Designing an antibody Fv against a hemerythrin-like protein

Our target is the hemerythrin-like domain-containing protein of Paramagnetospirillum magneticum: MAFMVAARSRPVYGVTNMEWHEMMSVGVAEFDEDHKRVIVLLTEIHEALDLRQVGRASELAAELLKLATAHTEREEVFLRRIGFPDVELVTNPQKESLTRITELVCQFDQNTVAADDAILEMRLSFIDYLLSADINYKSYVKSKGLSDC

Our starting binder is an antibody Fv, with heavy and light variable domains: VH: DVQLQESGPSLVKPSQTLSLTCSVTGDSITSGYWSWIRKFPGNRLEYMGYVTNGGDAYYNPSLKSRISITRDTSKNQYYLDLNSVTTEDTATYYCANFQLDYWGQGTLVTVSA VL: DIVLTQSPATLSVTPGNSVSLSCRASQSDFVLLHWYQQKSHESPRLLIKYDDYLMSGIPSRFSGSGSGTDFTLSINSVETEDFGMYFCQQAVGLPYTFGGGTKLEIK

Modelled complex:
């Protein structure tokens, strides 16, 4: 009876508690690491806003903006180099999200609840994108492996 | 705010091609991927496929060789063609975005002699 | 394809009581579900994304959860507008697949 606790290891799925999962990989380790950090930052901003820690939330949002800006630039260059046909479907939402984050920081201390709801919606949208392998570039990268170039 | 509307014939004869149009308003179809879904009598839903921004398509293997999904960005429309229909293709056809959070109202297509 | 089995096919309930609708997946590794409501002559309405995310504008009496291959949509204190069809949809693999539906009807 060594692991009666093993019955408690049944996965409880749900996006509100979800951290990184291997199904979110886009097949490019550099971008996977960026994506992991984005999820963590969005979760930490939510936690800070939920606790009314506006200063902490603003610091985390600044870190997110810096990471996401650099990530978007590197990712766009990569996608154009490999000939991905739908680059704007990846880059346009990211650019819109950067603008949105900038606006939300101004709302953290004025309308904390609305800002937190927006952060959670952004986190959901990002995870949704990562799980949508055929909209994101995961399937394209797989089909165009280096041996085919 | 995205809105989708299906249009096309409500009656198609067996062995013919079922052709439907989805008109998208409130956003450009180049901003996303777009799907077709159908609901059979008896409430069974089937995901049929999608078209990408670049005009490539995915088709459910259950329908391959019979299905074509295309688009016309100048009209902000995308299309379903289903070849060689039988009475088993009688269903309500829906257009939707890829994430399936925006749906058209649906159009019933009956395949009957 | 991931097969989703919904049960029961029909669920009769008196308004004010709570219900749970079941959806079971054919695979145990990494399945996430959307839940839809469809009333007569309407298109499907997304209630819940990815097991437990309640969509904006959906009443808080709706909730969802999952454990292994078993997923549940719960409605606390059913209201008369809640009667209709409910579908689960797996959201992780193509082709997307749907459960056979549960009809929620007045007892």
């Amino acid at each position: 009876m060594a692991f009666m606790v093993a019955a408690r290891s049944r996965p409880v799925y749900g996006v509100t508690n979800m951290e990184w999962h291997e199904m979110m990989s886009v097949g490019v380790a550099e971008f996977d690491e960026d994506h992991k950090r984005v999820i963590v930052l969005l979760t930490e901003i939510h936690e800070a806003l939920d606790l009314r820690q506006v200063g902490r939330a603003s610091e985390l949002a600044a870190e997110l903006l810096k990471l996401a800006t650099a990530h978007t630039e590197r990712e766009e260059v990569f996608l154009r180099r490999i000939g991905f046909p739908d680059v704007e479907l990846v880059t346009n939402p990211q650019k819109e999200s950067l603008t949105r984050i900038t606006e939300l920081v101004c709302q953290f201390d004025q309308n904390t609840v609305a800002a937190d709801d927006a952060i959670l919606e952004m986190r959901l949208s990002f995870i949704d994108y990562l799980l949508s392998a055929d909209i994101n570039y995961k399937s394209y990268v797989k089909s165009k492996g280096l041996s085919d170039c | 705010d995205v809105q989708l509307q299906e249009s096309g014939p409500s009656l198609v004869k067996p062995s013919q091609t079922l052709s439907l149009t989805c008109s998208v308003t409130g956003d450009s179809i180049t901003s996303g991927y777009w799907s077709w879904i159908r609901k059979f009598p008896g409430n069974r839903l089937e995901y049929m496929g999608y078209v990408t921004n670049g005009g490539d398509a995915y088709y459910n293997p259950s329908l391959k060789s019979r299905i074509s999904i295309t688009r016309d960005t100048s009209k902000n429309q995308y299309y379903l063609d289903l070849n060689s229909v039988t009475t088993e293709d009688t269903a309500t056809y829906y257009c939707a975005n890829f994430q399936l959070d925006y749906w058209g109202q649906g159009t019933l297509v009956t395949v009957s002699a | 394809d991931i097969v989703l089995t919904q049960s029961p096919a029909t669920l009769s309930v008196t308004p004010g009581n709570s219900v749970s609708l079941s959806c079971r997946a054919s695979q145990s590794d990494f399945v996430l579900l959307h839940w839809y409501q469809q009333k007569s002559h309407e298109s499907p309405r997304l209630l819940i994304k990815y097991d437990d995310y309640l969509m904006s504008g959906i009443p808080s009496r709706f909730s969802g959860s999952g454990s292994g291959t078993d997923f549940t949509l719960s409605i606390n204190s059913v209201e008369t507008e809640d009667f209709g069809m409910y579908f689960c949809q797996q959201a992780v693999g193509l082709p997307y697949t749907f459960g056979g539906g549960t009809k929620l009807e007045i007892k």

Residues are numbered sequentially along each chain, not by an antibody convention. The site on the target combines a loop around Tyr13 and Val15, a helical stretch carrying Leu124, Asp128, Leu131 and Ile135, and a patch around Asp86. The light chain covers the loop and the neighbouring helical surface, largely with aromatic side chains, while the heavy chain reaches across Ile135 to Asp86.

All the structures and binding changes we discuss are computed predictions, not laboratory observations. Each variant is made from the current lead, the best design so far, which at first is the starting Fv.

1. We begin with light Asp51 to Asn, in CDR-L2, which is predicted to be strongly deleterious. The aspartate only grazes target Tyr13 and Gly14, yet with asparagine the Fv cannot be placed reliably on the target. The two side chains are similar in size, so the negative charge may matter, but such sparse contacts do not explain the effect.

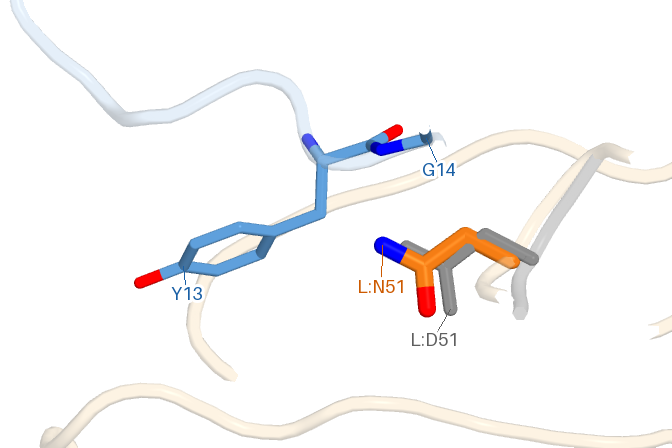
Light Asp51 to Asn is overlaid on the earlier pose near target Tyr13 and Gly14, with the old side chain gray, the new one orange and target residues blue. Dashes in these pictures mark polar contacts in a single prediction; the discussion ignores those that don't recur across predictions.

2. Next come heavy Phe98 to Leu, in CDR-H3, and light Leu94 to Ala, in CDR-L3. The pair ranks far worse than the current lead. The phenylalanine lies against target Ser132 and Ile135, and light Leu94 brushes target Asp134. With both side chains smaller, the binding mode becomes uncertain, and we cannot tell which change is responsible.

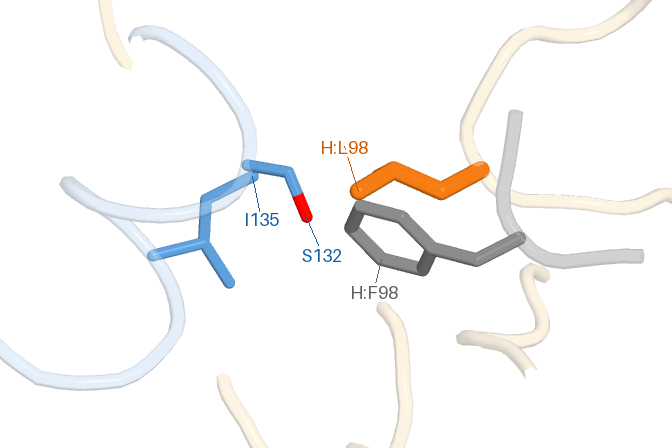
Heavy Phe98 to Leu is shown beside target Ser132 and Ile135.

3. With light Leu32 to Phe, in CDR-L1, and light Lys49 to Ile, in the framework, the modelled interface deteriorates sharply. In the lead, the leucine nestles against target Tyr13 and Met18, and the lysine forms a salt bridge with target Asp128. No dependable new contacts emerge. Isoleucine cannot supply that charge pair, and phenylalanine may crowd the target loop, so either could contribute.

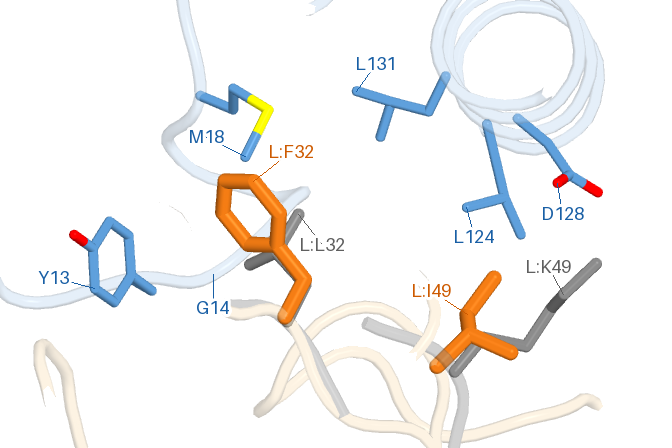
Light Leu32 to Phe and Lys49 to Ile are overlaid on the earlier pose near target Tyr13, Met18 and Asp128.

4. Now we combine heavy Gly54 to Met, in CDR-H2, with light Leu32 to Tyr. This is predicted to weaken binding greatly. The glycine has only a glancing contact with target Asp86, while the leucine rests on target Tyr13 and Met18. The variant finds no convincing orientation. An aromatic ring at light 32 may be too bulky, although once again a second change clouds the inference.

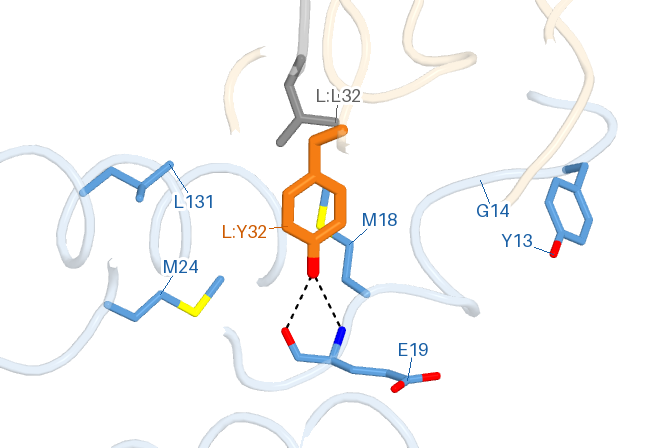
Light Leu32 to Tyr is shown among target residues including Tyr13, Met18, Met24 and Leu131.

5. Light Gly93 to Gln, in CDR-L3, ranks worse. The glycine makes no consistent contact with the target, and the glutamine variant's placement is uncertain, so contacts give us no explanation. One possibility is that the loop needs a backbone shape that glycine adopts more easily.

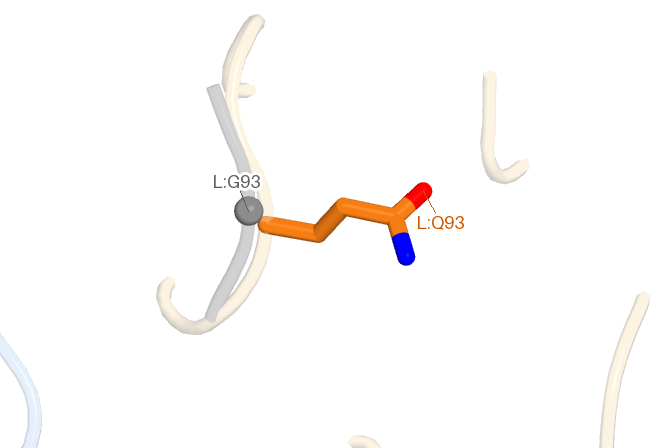
Light Gly93 to Gln is shown with no target residue close enough to draw.

6. In the same loop, light Tyr96 to Asn is predicted to be highly damaging. This tyrosine also lacks a steady target contact, yet replacing it leaves no well-defined complex. Residues at this end of CDR-L3 often sit between the two variable domains, so the ring may be supporting the binding surface from within.

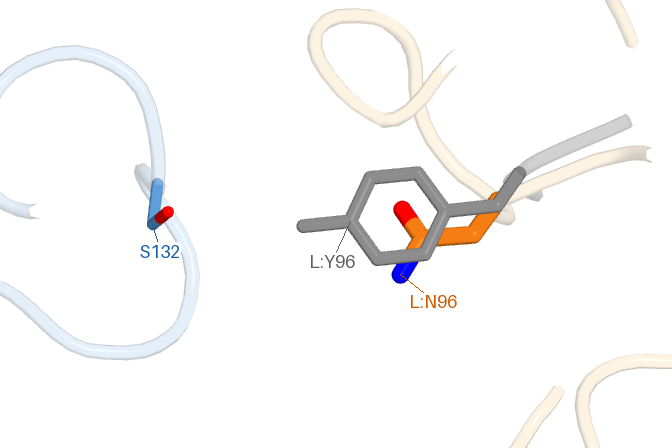
Light Tyr96 to Asn is shown with target Ser132.

7. We turn to light Phe30 to Trp, in CDR-L1, and the variant ranks far worse. The phenylalanine fits against target His21, Met23 and Leu131, and there is a backbone hydrogen bond to target Tyr13. With tryptophan, none of this can be modelled reliably. Both residues are aromatic, which suggests that the larger ring system is a poor match for the space.

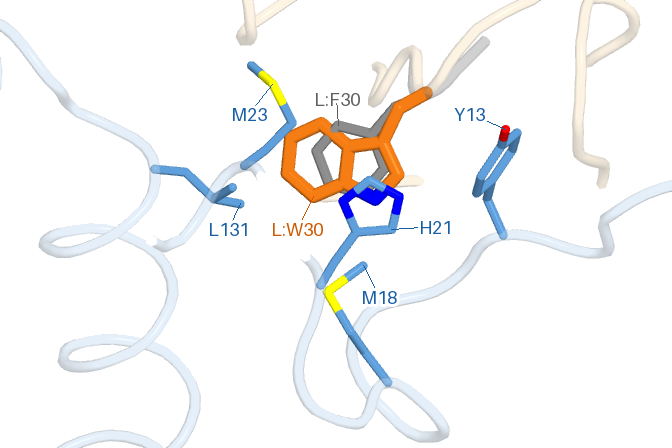
Light Phe30 to Trp is overlaid on the earlier pose near target Tyr13, His21, Met23 and Leu131.

8. Two neighbours in CDR-L2 change together, light Asp52 to His and light Tyr53 to Arg, and the predicted effect is severely deleterious. The aspartate touches target Gly14 and hydrogen bonds to the backbone of target Val15, while the tyrosine covers target Val15 and Leu124. The variant has no trustworthy binding geometry. Disturbing that bond and bringing a charge to a hydrophobic patch are both plausible causes.

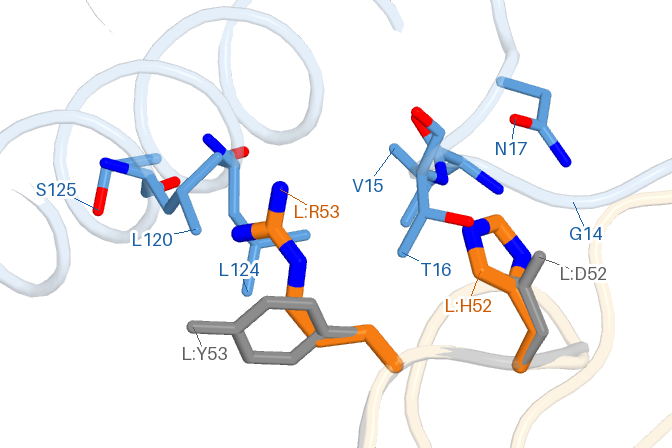
Light Asp52 to His and Tyr53 to Arg are overlaid on the earlier pose near target Gly14, Val15, Leu120 and Leu124.

9. Heavy Ser31 to Gly, in CDR-H1, together with light Tyr50 to Lys, in CDR-L2, is predicted to weaken binding substantially. The serine just reaches target Leu89. The tyrosine, however, contacts target Val15, Leu124, Asp128 and Leu131, and hydrogen bonds to that aspartate. Lysine could in principle pair with the acid, but no clear arrangement results. Losing the broad ring is the likelier cause, though it is not tested alone.

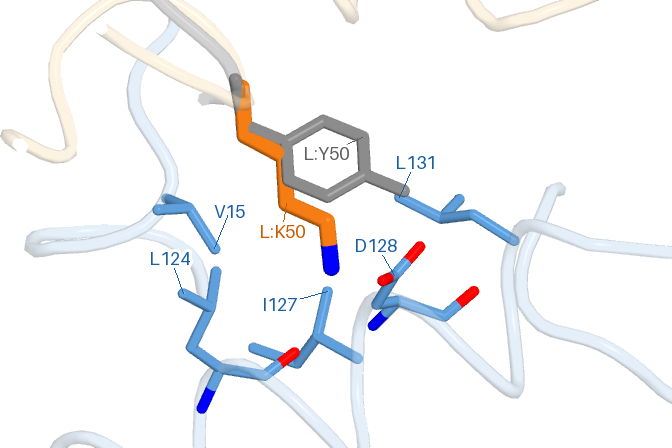
Light Tyr50 to Lys is overlaid on the earlier pose near target Val15, Leu124, Asp128 and Leu131.

10. When we take heavy Thr52 to Leu, in CDR-H2, the modelled interface deteriorates badly. The threonine makes marginal contact with target Asp86, and the leucine variant cannot be positioned with confidence. A larger, purely hydrophobic side chain may be ill suited to this acidic neighbourhood.

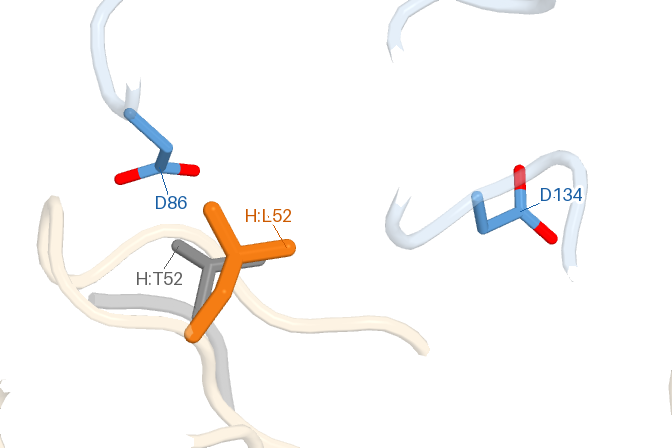
Heavy Thr52 to Leu is overlaid on the earlier pose near target Asp86 and Asp134.

11. Light Leu94 to Ile ranks far worse, leaving the starting Fv as the current lead. The leucine only skims target Asp134, so its contacts do not explain why an isomer leaves the complex unresolved. Isoleucine branches closer to the backbone, which might alter the shape of CDR-L3.

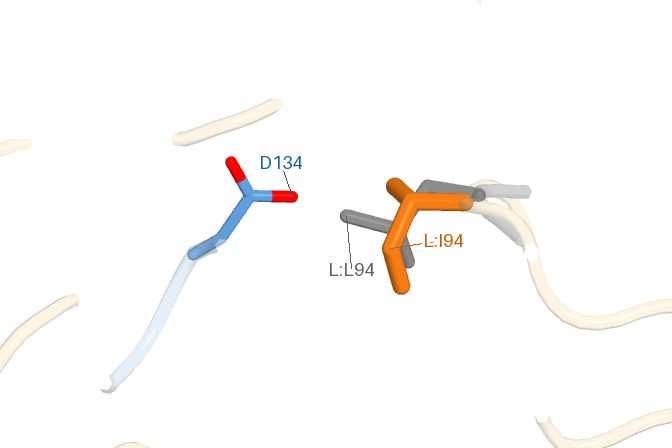
Light Leu94 to Ile is overlaid on the earlier pose beside target Asp134.

12. Heavy Tyr58 to Asp, in CDR-H2, together with heavy Phe98 to Asp, is predicted to be beneficial, and both enter the current lead. Heavy position 58 has no persistent target contact before or after, and heavy Asp98 gives up the ring's contacts with target Ser132 and Ile135. Elsewhere, light Tyr53 gains target Leu120, while heavy Tyr50 loses target Asp134. The Fv may be settling a little differently, but the contacts do not clearly explain the gain, and neither change can take the credit alone.

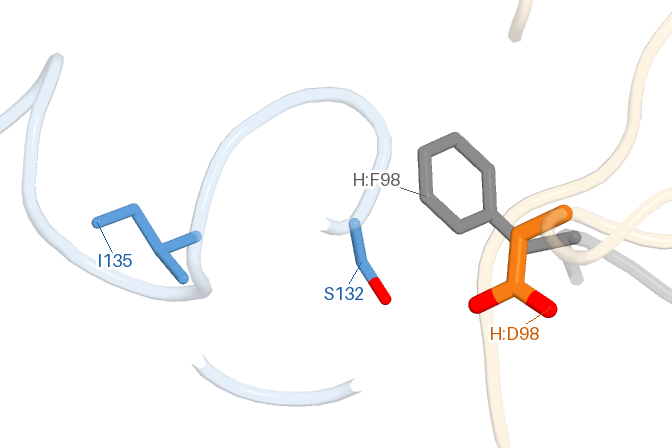
Heavy Phe98 to Asp is shown with target Ser132 and Ile135.

13. On this new background, light Leu32 to Ile is predicted to be very damaging, and the lead stays as it is. Leucine's packing against target Tyr13 and Met18 gives way to an uncertain binding mode. Here the position changes on its own, with size and hydrophobicity preserved, so we can infer that the shape of leucine matters. That also fits the two aromatic replacements.

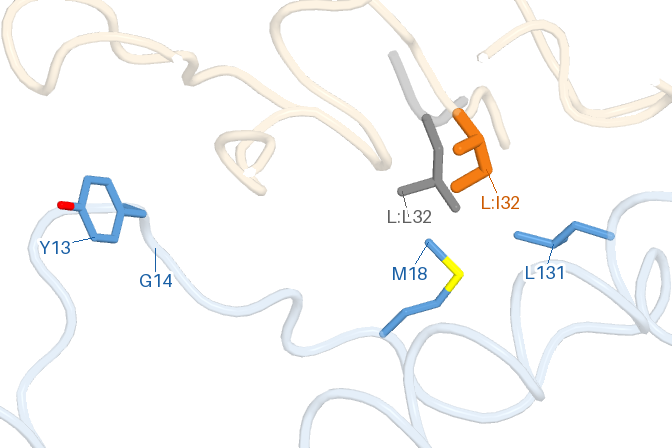
Light Leu32 to Ile is shown near target Tyr13, Gly14, Met18 and Leu131.

14. Heavy Gly54 to Ser is predicted to strengthen binding, and we carry it forward. Where glycine scarcely reaches target Asp86, serine rests against target Pro85. A small side chain seems to fill some spare room beside this target loop. Methionine here accompanied a change at light 32, so we cannot say whether a large residue would fit.

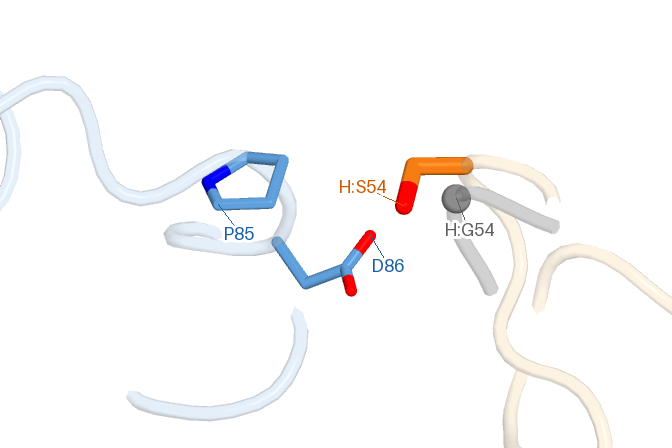
Heavy Gly54 to Ser is shown beside target Pro85 and Asp86.

15. We return to light Asp52 to His, now by itself. It ranks far worse and is not kept. In the current lead, the aspartate touches target Gly14 and hydrogen bonds to both target Thr16 and the Val15 backbone. Histidine yields no reliable complex, probably because its ring cannot reproduce the carboxylate's bonding geometry. This change could therefore account for variant 8, leaving the effect of the arginine there unknown.

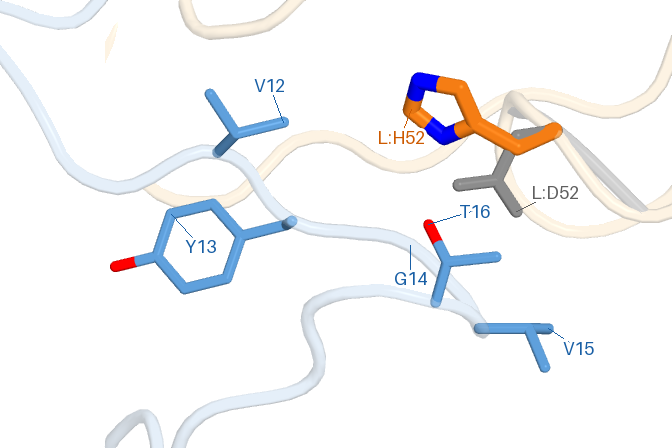
Light Asp52 to His is overlaid on the earlier pose near target Gly14, Val15 and Thr16.

16. With heavy Gln99 to Lys, in CDR-H3, the modelled interface improves, and the variant becomes the current lead. Glutamine lies against target Asp128 and hydrogen bonds to target Ser132. Lysine keeps the first contact and loses the bond, while light Asp51 now packs against target Gly14. A positive charge near the target aspartate may explain the gain, although the model shows no salt bridge from this lysine.

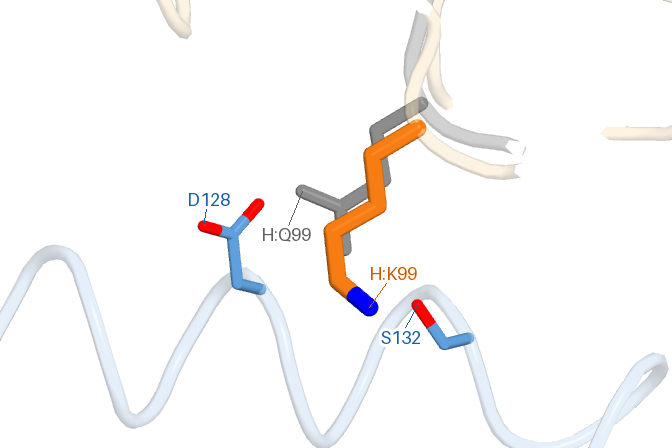
Heavy Gln99 to Lys is shown beside target Asp128 and Ser132.

That last variant is the best design overall, and it ranks far better than the start: VH: DVQLQESGPSLVKPSQTLSLTCSVTGDSITSGYWSWIRKFPGNRLEYMGYVTNSGDADYNPSLKSRISITRDTSKNQYYLDLNSVTTEDTATYYCANDKLDYWGQGTLVTVSA VL: DIVLTQSPATLSVTPGNSVSLSCRASQSDFVLLHWYQQKSHESPRLLIKYDDYLMSGIPSRFSGSGSGTDFTLSINSVETEDFGMYFCQQAVGLPYTFGGGTKLEIK

It carries four changes, all in the heavy chain: Gly54 to Ser, Tyr58 to Asp, Phe98 to Asp and Gln99 to Lys. Its interface is predicted with confidence.

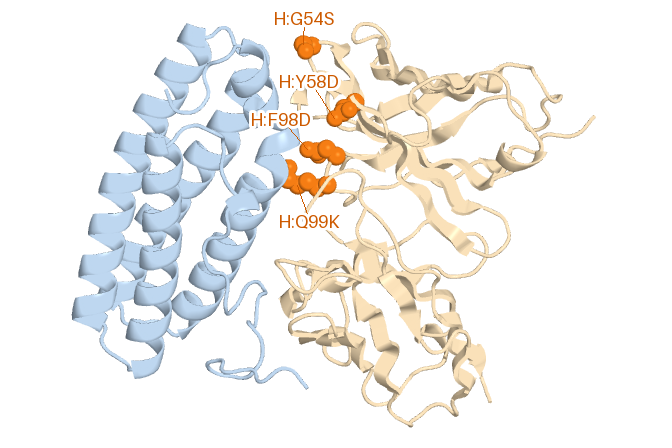
The whole final complex is shown with the target pale blue, the binder pale orange and the side chains that differ from the start as orange spheres.

So what does this target want from a binder? The predictions favor a closely fitted hydrophobic surface on the light chain. Light Phe30 meets target His21, Met23, Met24 and Leu131, light Leu32 meets target Tyr13 and Met18, and light Tyr50 and Tyr53 span target Val15 and the helix around Leu124.

They also favor specific polar partners. Light Asp52 hydrogen bonds to the target loop at Val15 and Thr16, while target Asp128 receives a salt bridge from light Lys49, a hydrogen bond from light Tyr50 and a contact from heavy Lys99. Heavy Tyr33, never varied here, links target Asp86, Leu89 and Ile135, and a small serine at heavy 54 adds target Pro85. Aspartates at heavy 58 and 98 are favored as a pair, though neither steadily touches the target.

Finally, the predictions argue against a larger ring at light 30, isoleucine at light 32 or 94, asparagine at light 51, histidine at light 52 and leucine at heavy 52. They favor keeping light Gly93 and Tyr96 too. Against this target, neither a conservative change nor a position with few contacts can be assumed to be tolerated.